# Design review: a nanobody against a DUF3168 domain-containing protein

The target was a DUF3168 domain-containing protein from Streptosporangiaceae.

Target sequence: MSHIADADPIPAAIAHLSADPELTAKLGGPGRVGAAHRPPYPRLRVRPAVGGTEDLRTHRVGVPLRLEALDSLERPVGEERLKRIIHLALAVLAALPEIPLEPGEPIITEVTSSGGGPVPEADGRLRWIGNALIAAHPG

Starting nanobody sequence: QLQLVESGGGLVQAGGSLRLSCTASGSFLIMGWFRQGPGKEREFVAVINVATGSTYYVDSVKGRFTISRDNAKNTLYLQMNSLKSEDTAVYYCAAISPSYLEPVYWGKGTRVTVSS

Here is the predicted structure of the unmutated complex.
């Protein structure tokens, strides 16, 4: 019997982002995708955003994700590279409905993205924001 | 077993070929090769998505280097052809596990020297 907890797409999204070769290259190495905002930079921060949906009868979820390409204060990679990181990340997520996922991972039925852009941090570092909404249900 | 072990480095003349190997234990999401030349920062060379076989290369090695993996042997390869003196570096194998929150694993490196 499927359970709505098995519908959570976030671990699968992070795994696929972490495994993309071009995104890994633009990030400067593996291990740079997750929830953290700490060195090494650049990194891709992925967090759930508010406004998600859960249908307990059908076990379907809509999960909004906020993506942030974070830069170094001391050795910044710059706006163009941060933008490329976000564009690659959104492309990875957009392809998820077409990819057979591992057993135990959710079925992702749709991914839509919406605008973002450059946003300064409080300490003056630039970041680039992207947003995605992932529709999923248990596998 | 959290080890990546590189081999196959050595001295080679410009224009020559060399194949690096990286034997790994465990399951990984992505594996790749990085290199650090004398007095330089470590730089990306090539990566492969373990599940799909999709690859990506730094521009300076495209057409000359090929990354591949033998799943049965859990071994990553880097075939290096048409070597140039600029390719002289210590080459490192790197990988992350499917858990993505575990540390990045790095090998100890294997030295490649390209003489003219």
């Amino acid at each position: 019997m499927s359970h709505i907890a098995d519908a959570d797409p976030i671990p699968a999204a992070i795994a696929h982002l972490s495994a993309d070769p071009e995104l890994t290259a633009k990030l400067g190495g593996p291990g740079r995708v997750g929830a953290a905002h700490r060195p090494p930079y650049p990194r891709l921060r992925v967090r759930p955003a508010v406004g998600g949906t859960e249908d307990l009868r059908t076990h379907r979820v809509g999960v909004p994700l906020r993506l942030e390409a974070l830069d170094s204060l001391e050795r910044p990679v710059g706006e163009e590279r941060l933008k490329r990181i976000i564009h690659l990340a959104l492309a990875v997520l957009a392809a998820l409905p077409e990819i057979p996922l591992e057993p135990g991972e959710p079925i992702i039925t749709e991914v839509t993205s919406s605008g973002g852009g450059p946003v300064p941090e409080a300490d003056g570092r630039l970041r680039w924001i992207g947003n995605a909404l992932i529709a999923a249900h248990p596998g | 077993q959290l080890q990546l072990v590189e081999s196959g480095g050595g001295l080679v003349q410009a224009g020559g070929s060399l194949r690096l190997s990286c034997t790994a234990s465990g399951s990984f999401l992505i594996m790749g090769w990085f290199r650090q030349g004398p007095g330089k920062e470590r730089e990306f060379v090539a990566v492969i998505n373990v599940a799909t076989g999709s690859t990506y290369y730094v521009d300076s090695v495209k057409g000359r280097f090929t990354i591949s993996r033998d799943n049965a042997k859990n071994t990553l390869y880097l075939q290096m052809n048409s070597l140039k003196s600029e390719d002289t570096a210590v080459y490192y194998c790197a990988a992350i596990s499917p858990s993505y929150l575990e540390p990045v694993y790095w090998g100890k490196g294997t030295r490649v020297t390209v003489s003219s």

All structures and binding effects described here were predicted by computer, and none was measured in a laboratory.

1. Y100→I on the starting design, the first baseline: a large predicted impairment. Binder Y100 had rested against target P11 and I14, and the variant could not be placed reliably. Isoleucine is hydrophobic but shorter, so in this baseline it may have failed to replace the ring's packing.

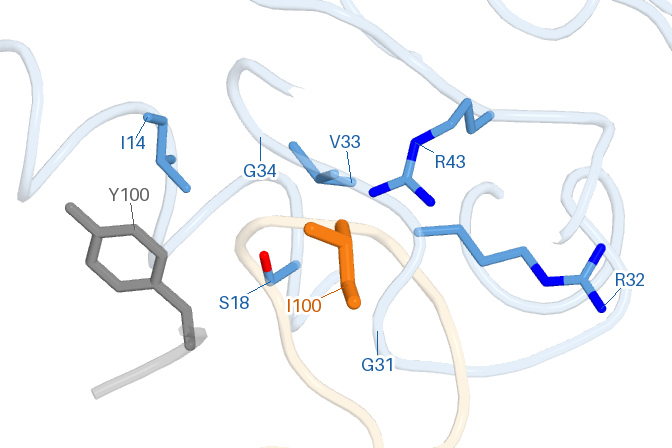
Y100→I laid onto the baseline pose, with the old side chain gray, the new one orange and target residues, including I14 and S18, blue. In every panel, a dashed line is a polar contact in that particular model; only those that persist from model to model count as bonds in the text.

2. As far as predicted binding went, Y100→I + V104→F was strongly detrimental. Binder Y100 had contacted target P11 and I14, while V104 lay against target P30. No dependable pose emerged, so a ring at position 104 did not rescue the isoleucine edit.

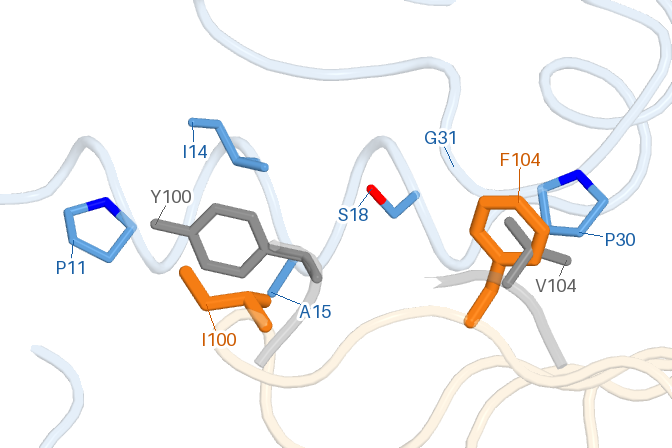
Y100→I + V104→F with target P11, I14 and P30.

3. Given Y56→I, the binder was expected to bind far worse. Binder Y56 had covered P21, E22 and A25 on a target helix, and without it the docking became uncertain. A branched aliphatic side chain probably could not cover that surface as tyrosine did.

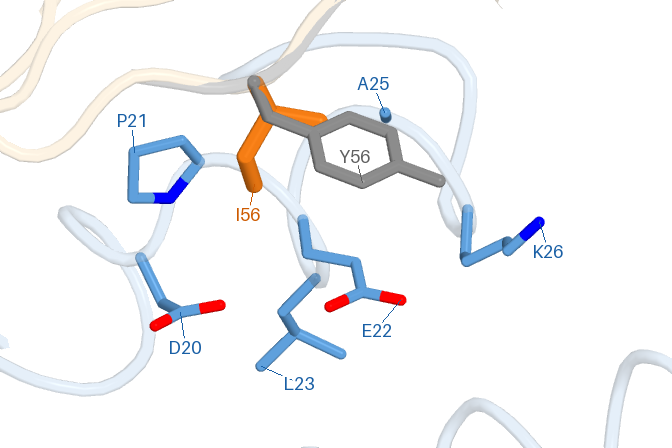
Y56→I laid onto the baseline pose, near target P21, E22 and A25.

4. The predicted effect of S54→Y + Y56→K was much weaker binding. Binder S54 had only grazed target P21, whereas Y56 lay across the helix. The design had no reliable pose, suggesting that a nearby tyrosine could not stand in for the one at 56.

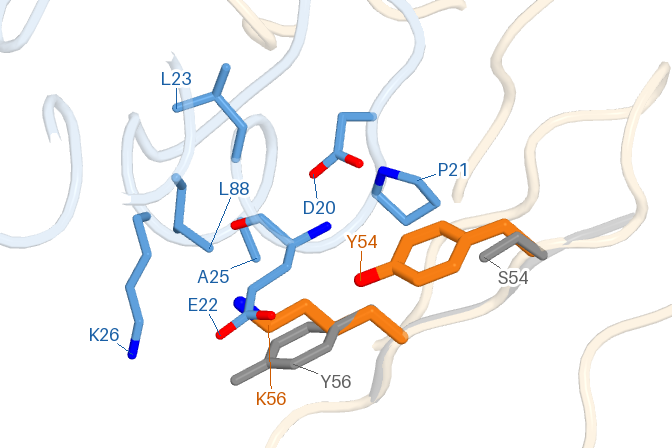
S54→Y + Y56→K laid onto the baseline pose, near target P21, E22 and K26.

5. With V47→S + I96→R + Y100→Q + V104→Y, predicted binding was greatly diminished. Binder V47 had met target P21, I96 and V104 had shared target P30, and Y100 had reached target P11 and I14. No convincing complex formed. Polar replacements plausibly suited these nonpolar surfaces poorly, though no edit was isolated.

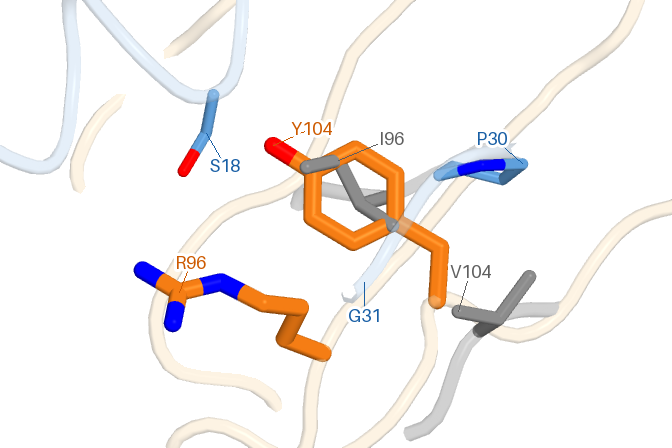
I96→R + V104→Y with target S18, P30 and G31.

6. A51→K + L101→P: a large predicted improvement, and the new baseline. Neither old residue had held a steady contact. Binder K51 now formed a salt bridge with target E102, and P101 brushed target I14, S18 and G31. In this design the binder's own E102 also paired with target R38 and R43. Lysine supplied a complementary charge and proline may have stiffened its loop, but their contributions were not separated.

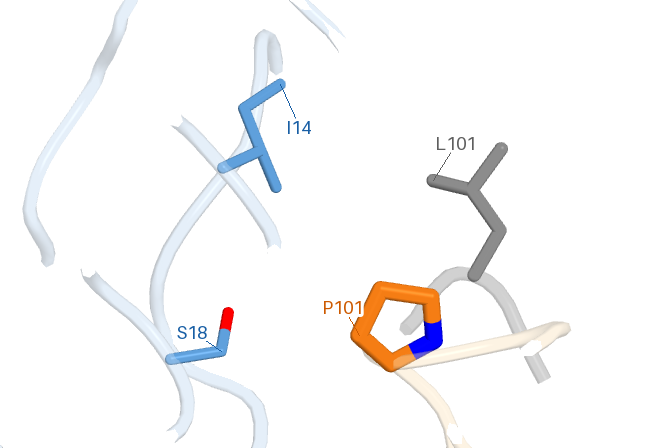
L101→P near target I14 and S18, with the old binder laid onto the new pose.

7. For predicted binding, L29→M + V47→Y + K51→R + E102→Q was very detrimental. Binder L29 and V47 had touched target A15 and P21, respectively, and K51 and E102 had made salt bridges. The variant's placement was uncertain. Arginine kept the charge at 51, but glutamine removed the one facing target R38 and R43, a possible cause alongside the added bulk at 47.

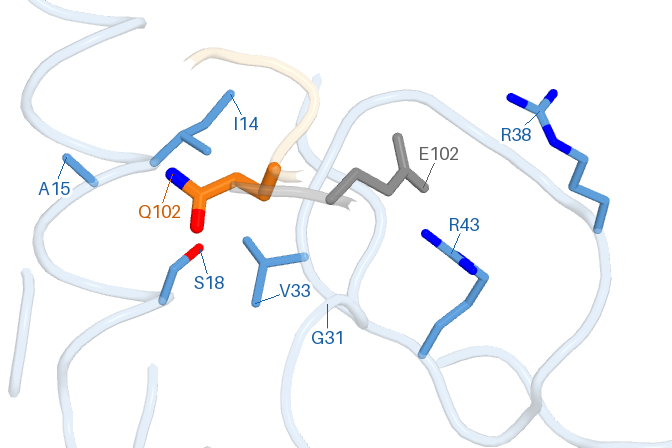
Binder E102→Q with target V33, R38 and R43.

8. Given I30→R + Y56→F + P101→A + E102→D, the binder was expected to bind far worse. Binder I30 had sat against target A19 and T24, an unpromising site for a long, charged side chain. The other edits removed a hydroxyl by the helix, relaxed the proline constraint and shortened the acid facing the target arginines. Without a trustworthy pose, the cause stayed unresolved.

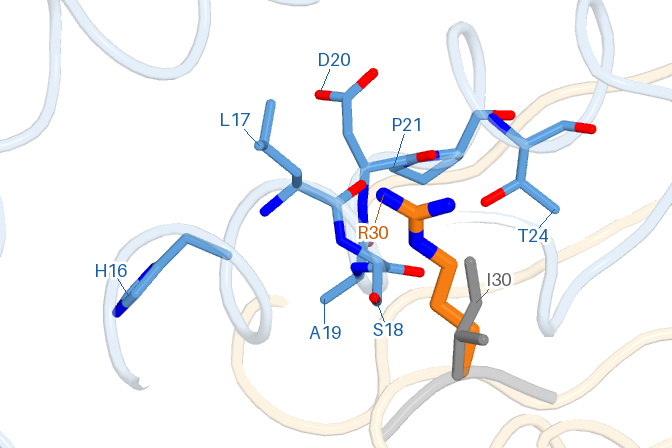
I30→R laid onto the baseline pose, near target A19, P21 and T24.

9. The expected effect of K51→Y + Y56→R was much weaker binding. Tyrosine could not reproduce binder K51's salt bridge to target E102, and arginine replaced the ring over target P21, E22 and A25. Either loss might explain why no dependable pose was found.

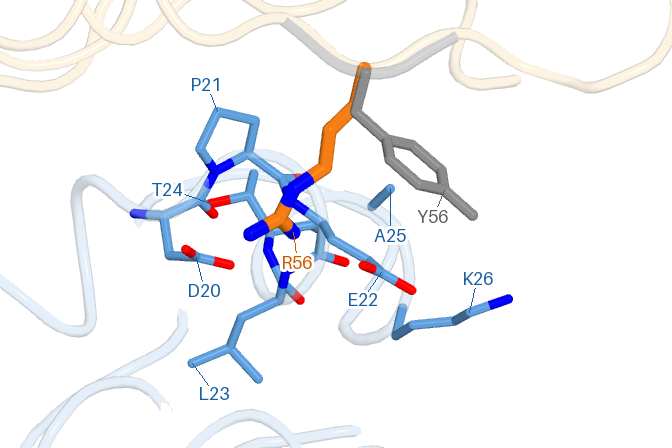
Y56→R laid onto the baseline pose, near target P21, E22 and A25.

10. With L29→Y + I30→K + T55→L + E102→Q, modelled binding fell sharply. Binder L29 had contacted target A15, I30 had met target A19 and T24, and T55 had skimmed target P21. The new design could not be positioned with confidence. As in design 7, losing the acid opposite target R38 and R43 was one suspect among several.

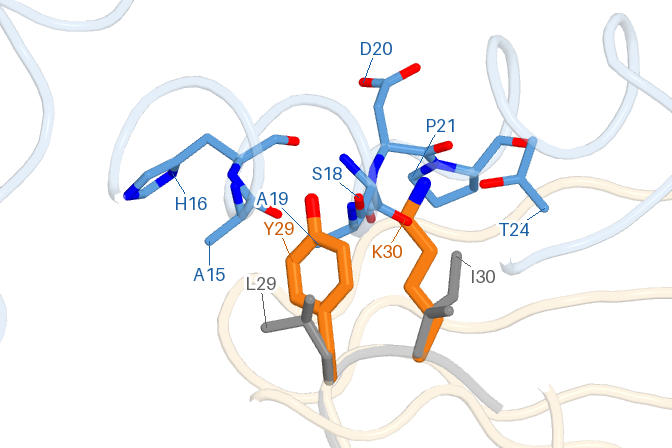
L29→Y + I30→K laid onto the baseline pose, near target A15, A19 and T24.

11. L29→Y + V104→Y: a large computed impairment. Binder L29 and V104 had made aliphatic contacts with target A15 and P30, respectively, and the variant had no clear binding pose. Tyrosine may have been too bulky or polar for one or both sites.

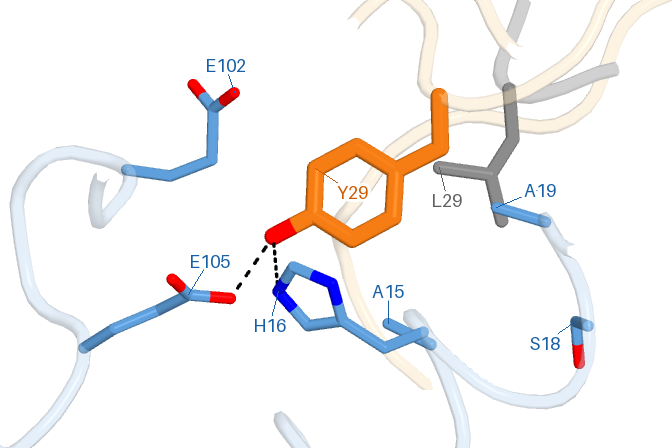
L29→Y with target A15, H16 and A19.

12. As far as computed binding went, I30→T + K51→G + Y56→P + P101→L was strongly detrimental. The edits altered the residue facing target A19 and T24, and removed the lysine paired with target E102, the ring on the helix and the loop proline. No reliable complex emerged. The new glycine and proline could also have disturbed the binder's backbone.

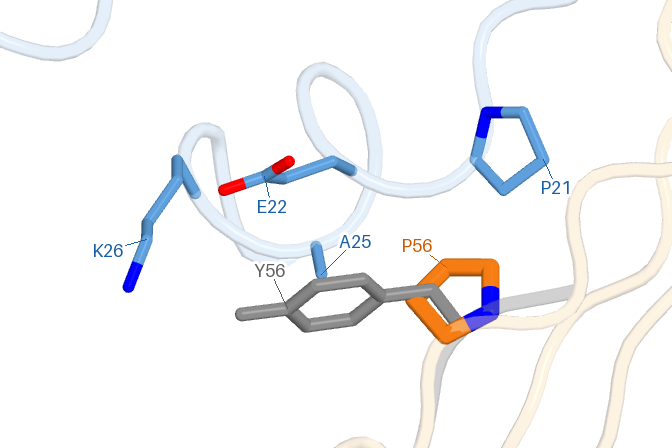
Y56→P laid onto the baseline pose, near target P21, E22 and A25.

13. Given I30→A, the binder was predicted to bind better, and this became the baseline. Binder A30 kept the contact with target A19 but gave up T24. Elsewhere, binder K51 gained a hydrogen bond to the backbone of target P100 and a salt bridge with target E105, while binder W106 reached target P30. The smaller side chain may have let the surrounding interface settle more favorably.

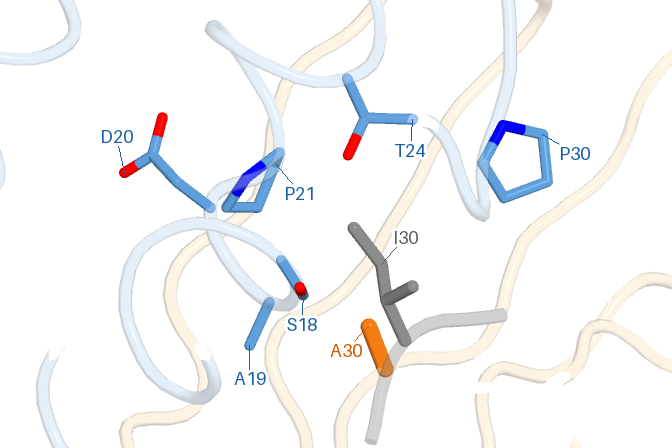
I30→A with target A19, P21 and T24.

14. The predicted effect of L29→M + Y56→F was much weaker binding. Binder M29 extended beyond target A15 to H16, A19 and E102, and binder K51 gained contacts with target L101. Binder F56 still covered target P21, E22 and A25 but lost the hydrogen bond that Y56 made to target K26 in this baseline. The hydroxyl may have mattered, but the contacts did not clearly explain so large a drop.

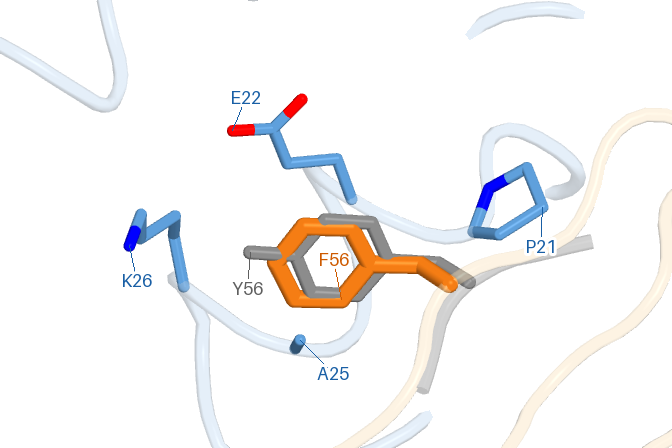
Y56→F with target P21, E22, A25 and K26.

15. With Y56→N + Y100→L, predicted binding was greatly diminished. Binder Y56 had lain on the helix and bonded to target K26, while Y100 touched target I14. The variant lacked a credible pose. Asparagine was probably too small and polar to replace Y56, although the leucine may have contributed.

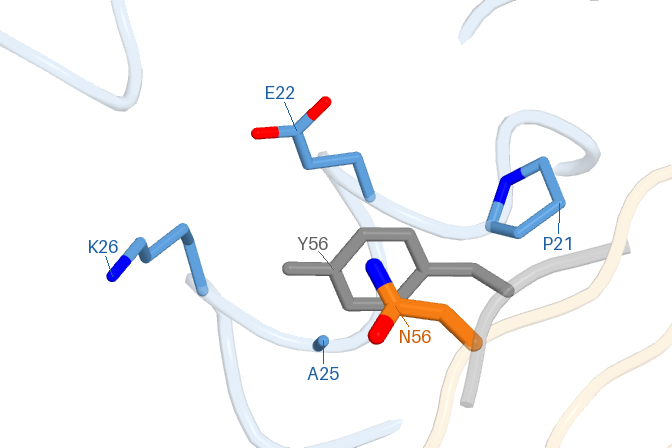
Y56→N with target P21, E22, A25 and K26.

16. T52→E + S97→T + Y100→D + P103→Y: a predicted improvement, with all four edits carried into the baseline. Binder E52 only grazed target I99, where T52 had packed, and D100 gave up target I14. Positions 97 and 103 had no steady contact before or after. Binder V47 gained target T24, and binder E102 gained target V33 and G34. Meanwhile, binder A30, K51 and W106 lost their contacts with target A19, E105 and P30, respectively. The benefit may have been indirect, and no single edit could be credited.

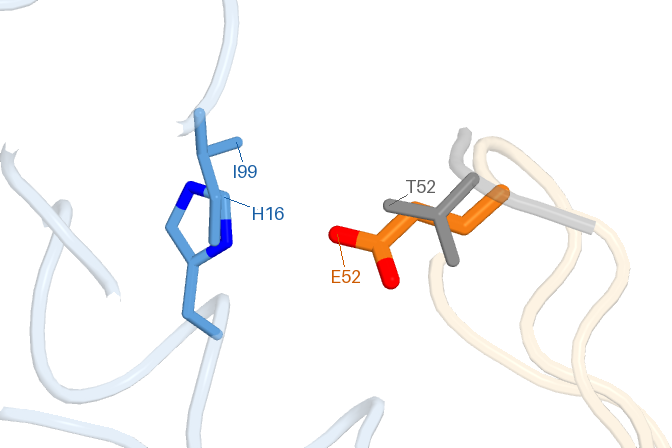
T52→E with target H16 and I99.

17. For predicted binding, L29→I was about neutral, and the baseline was kept. Binder I29 retained target A15 and added A19, which binder A30 also regained. The similar hydrophobic side chain seemed to fit, but the extra contacts brought no clear advantage.

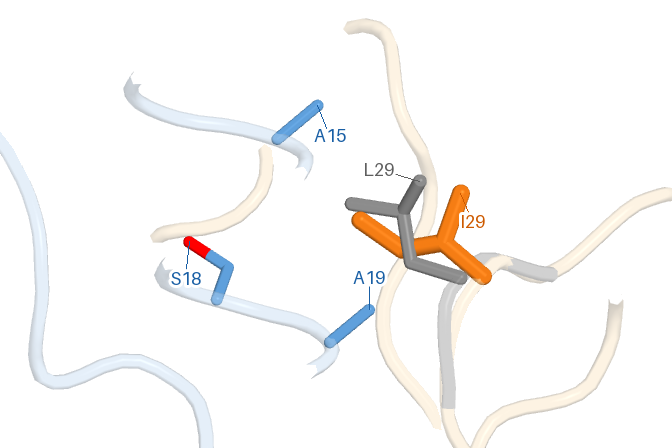
L29→I with target A15, S18 and A19.

Design 16 was the best overall, with a confidently modelled interface and far better predicted binding than the start. It carried I30→A + A51→K + T52→E + S97→T + Y100→D + L101→P + P103→Y.

Final sequence: QLQLVESGGGLVQAGGSLRLSCTASGSFLAMGWFRQGPGKEREFVAVINVKEGSTYYVDSVKGRFTISRDNAKNTLYLQMNSLKSEDTAVYYCAAITPSDPEYVYWGKGTRVTVSS

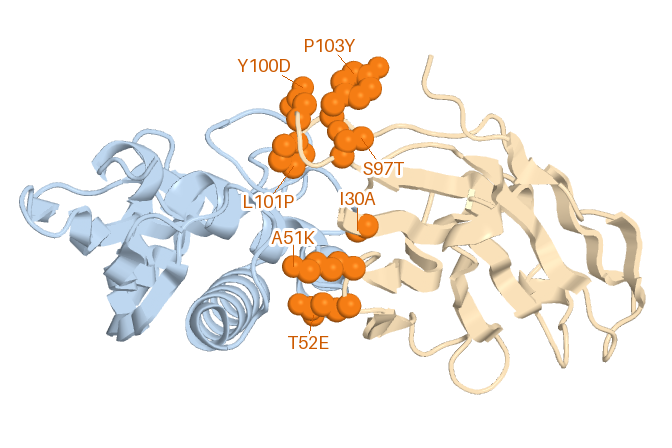
The final complex, with the target pale blue, the binder pale orange and side chains that differ from the start as orange spheres.

The predictions favored a largely nonpolar interface supported by complementary charges. Tyrosine was preferred at binder position 56, over target P21, E22 and A25. Every design that replaced it fared far worse, although only isoleucine was tried alone. Aliphatic side chains suited binder position 29 against target A15, position 47 against target P21 and T24, and positions 96 and 104 against target P30. Binder F34 on target G29 and P30, F44 on target A25, and N49 bonded to the backbone of target A19 also took part but were never edited.

The favored charges were binder K51 opposite target E102 and binder E102 opposite target R43, alongside the untested pairing of binder E41 with target R75. Alanine was preferred to isoleucine at binder position 30, while proline at 101 was supported only together with K51. Binder Y100 appeared to depend on context, since isoleucine was costly at the start but aspartate was accepted in a remodelled loop.

The predictions argued against replacing binder Y56. On the weaker evidence of combined edits, they also argued against neutralizing binder K51 or E102, placing long basic side chains at 30, or putting aromatic rings at 29, 47 or 104. Added contacts alone were a poor guide to better predicted binding.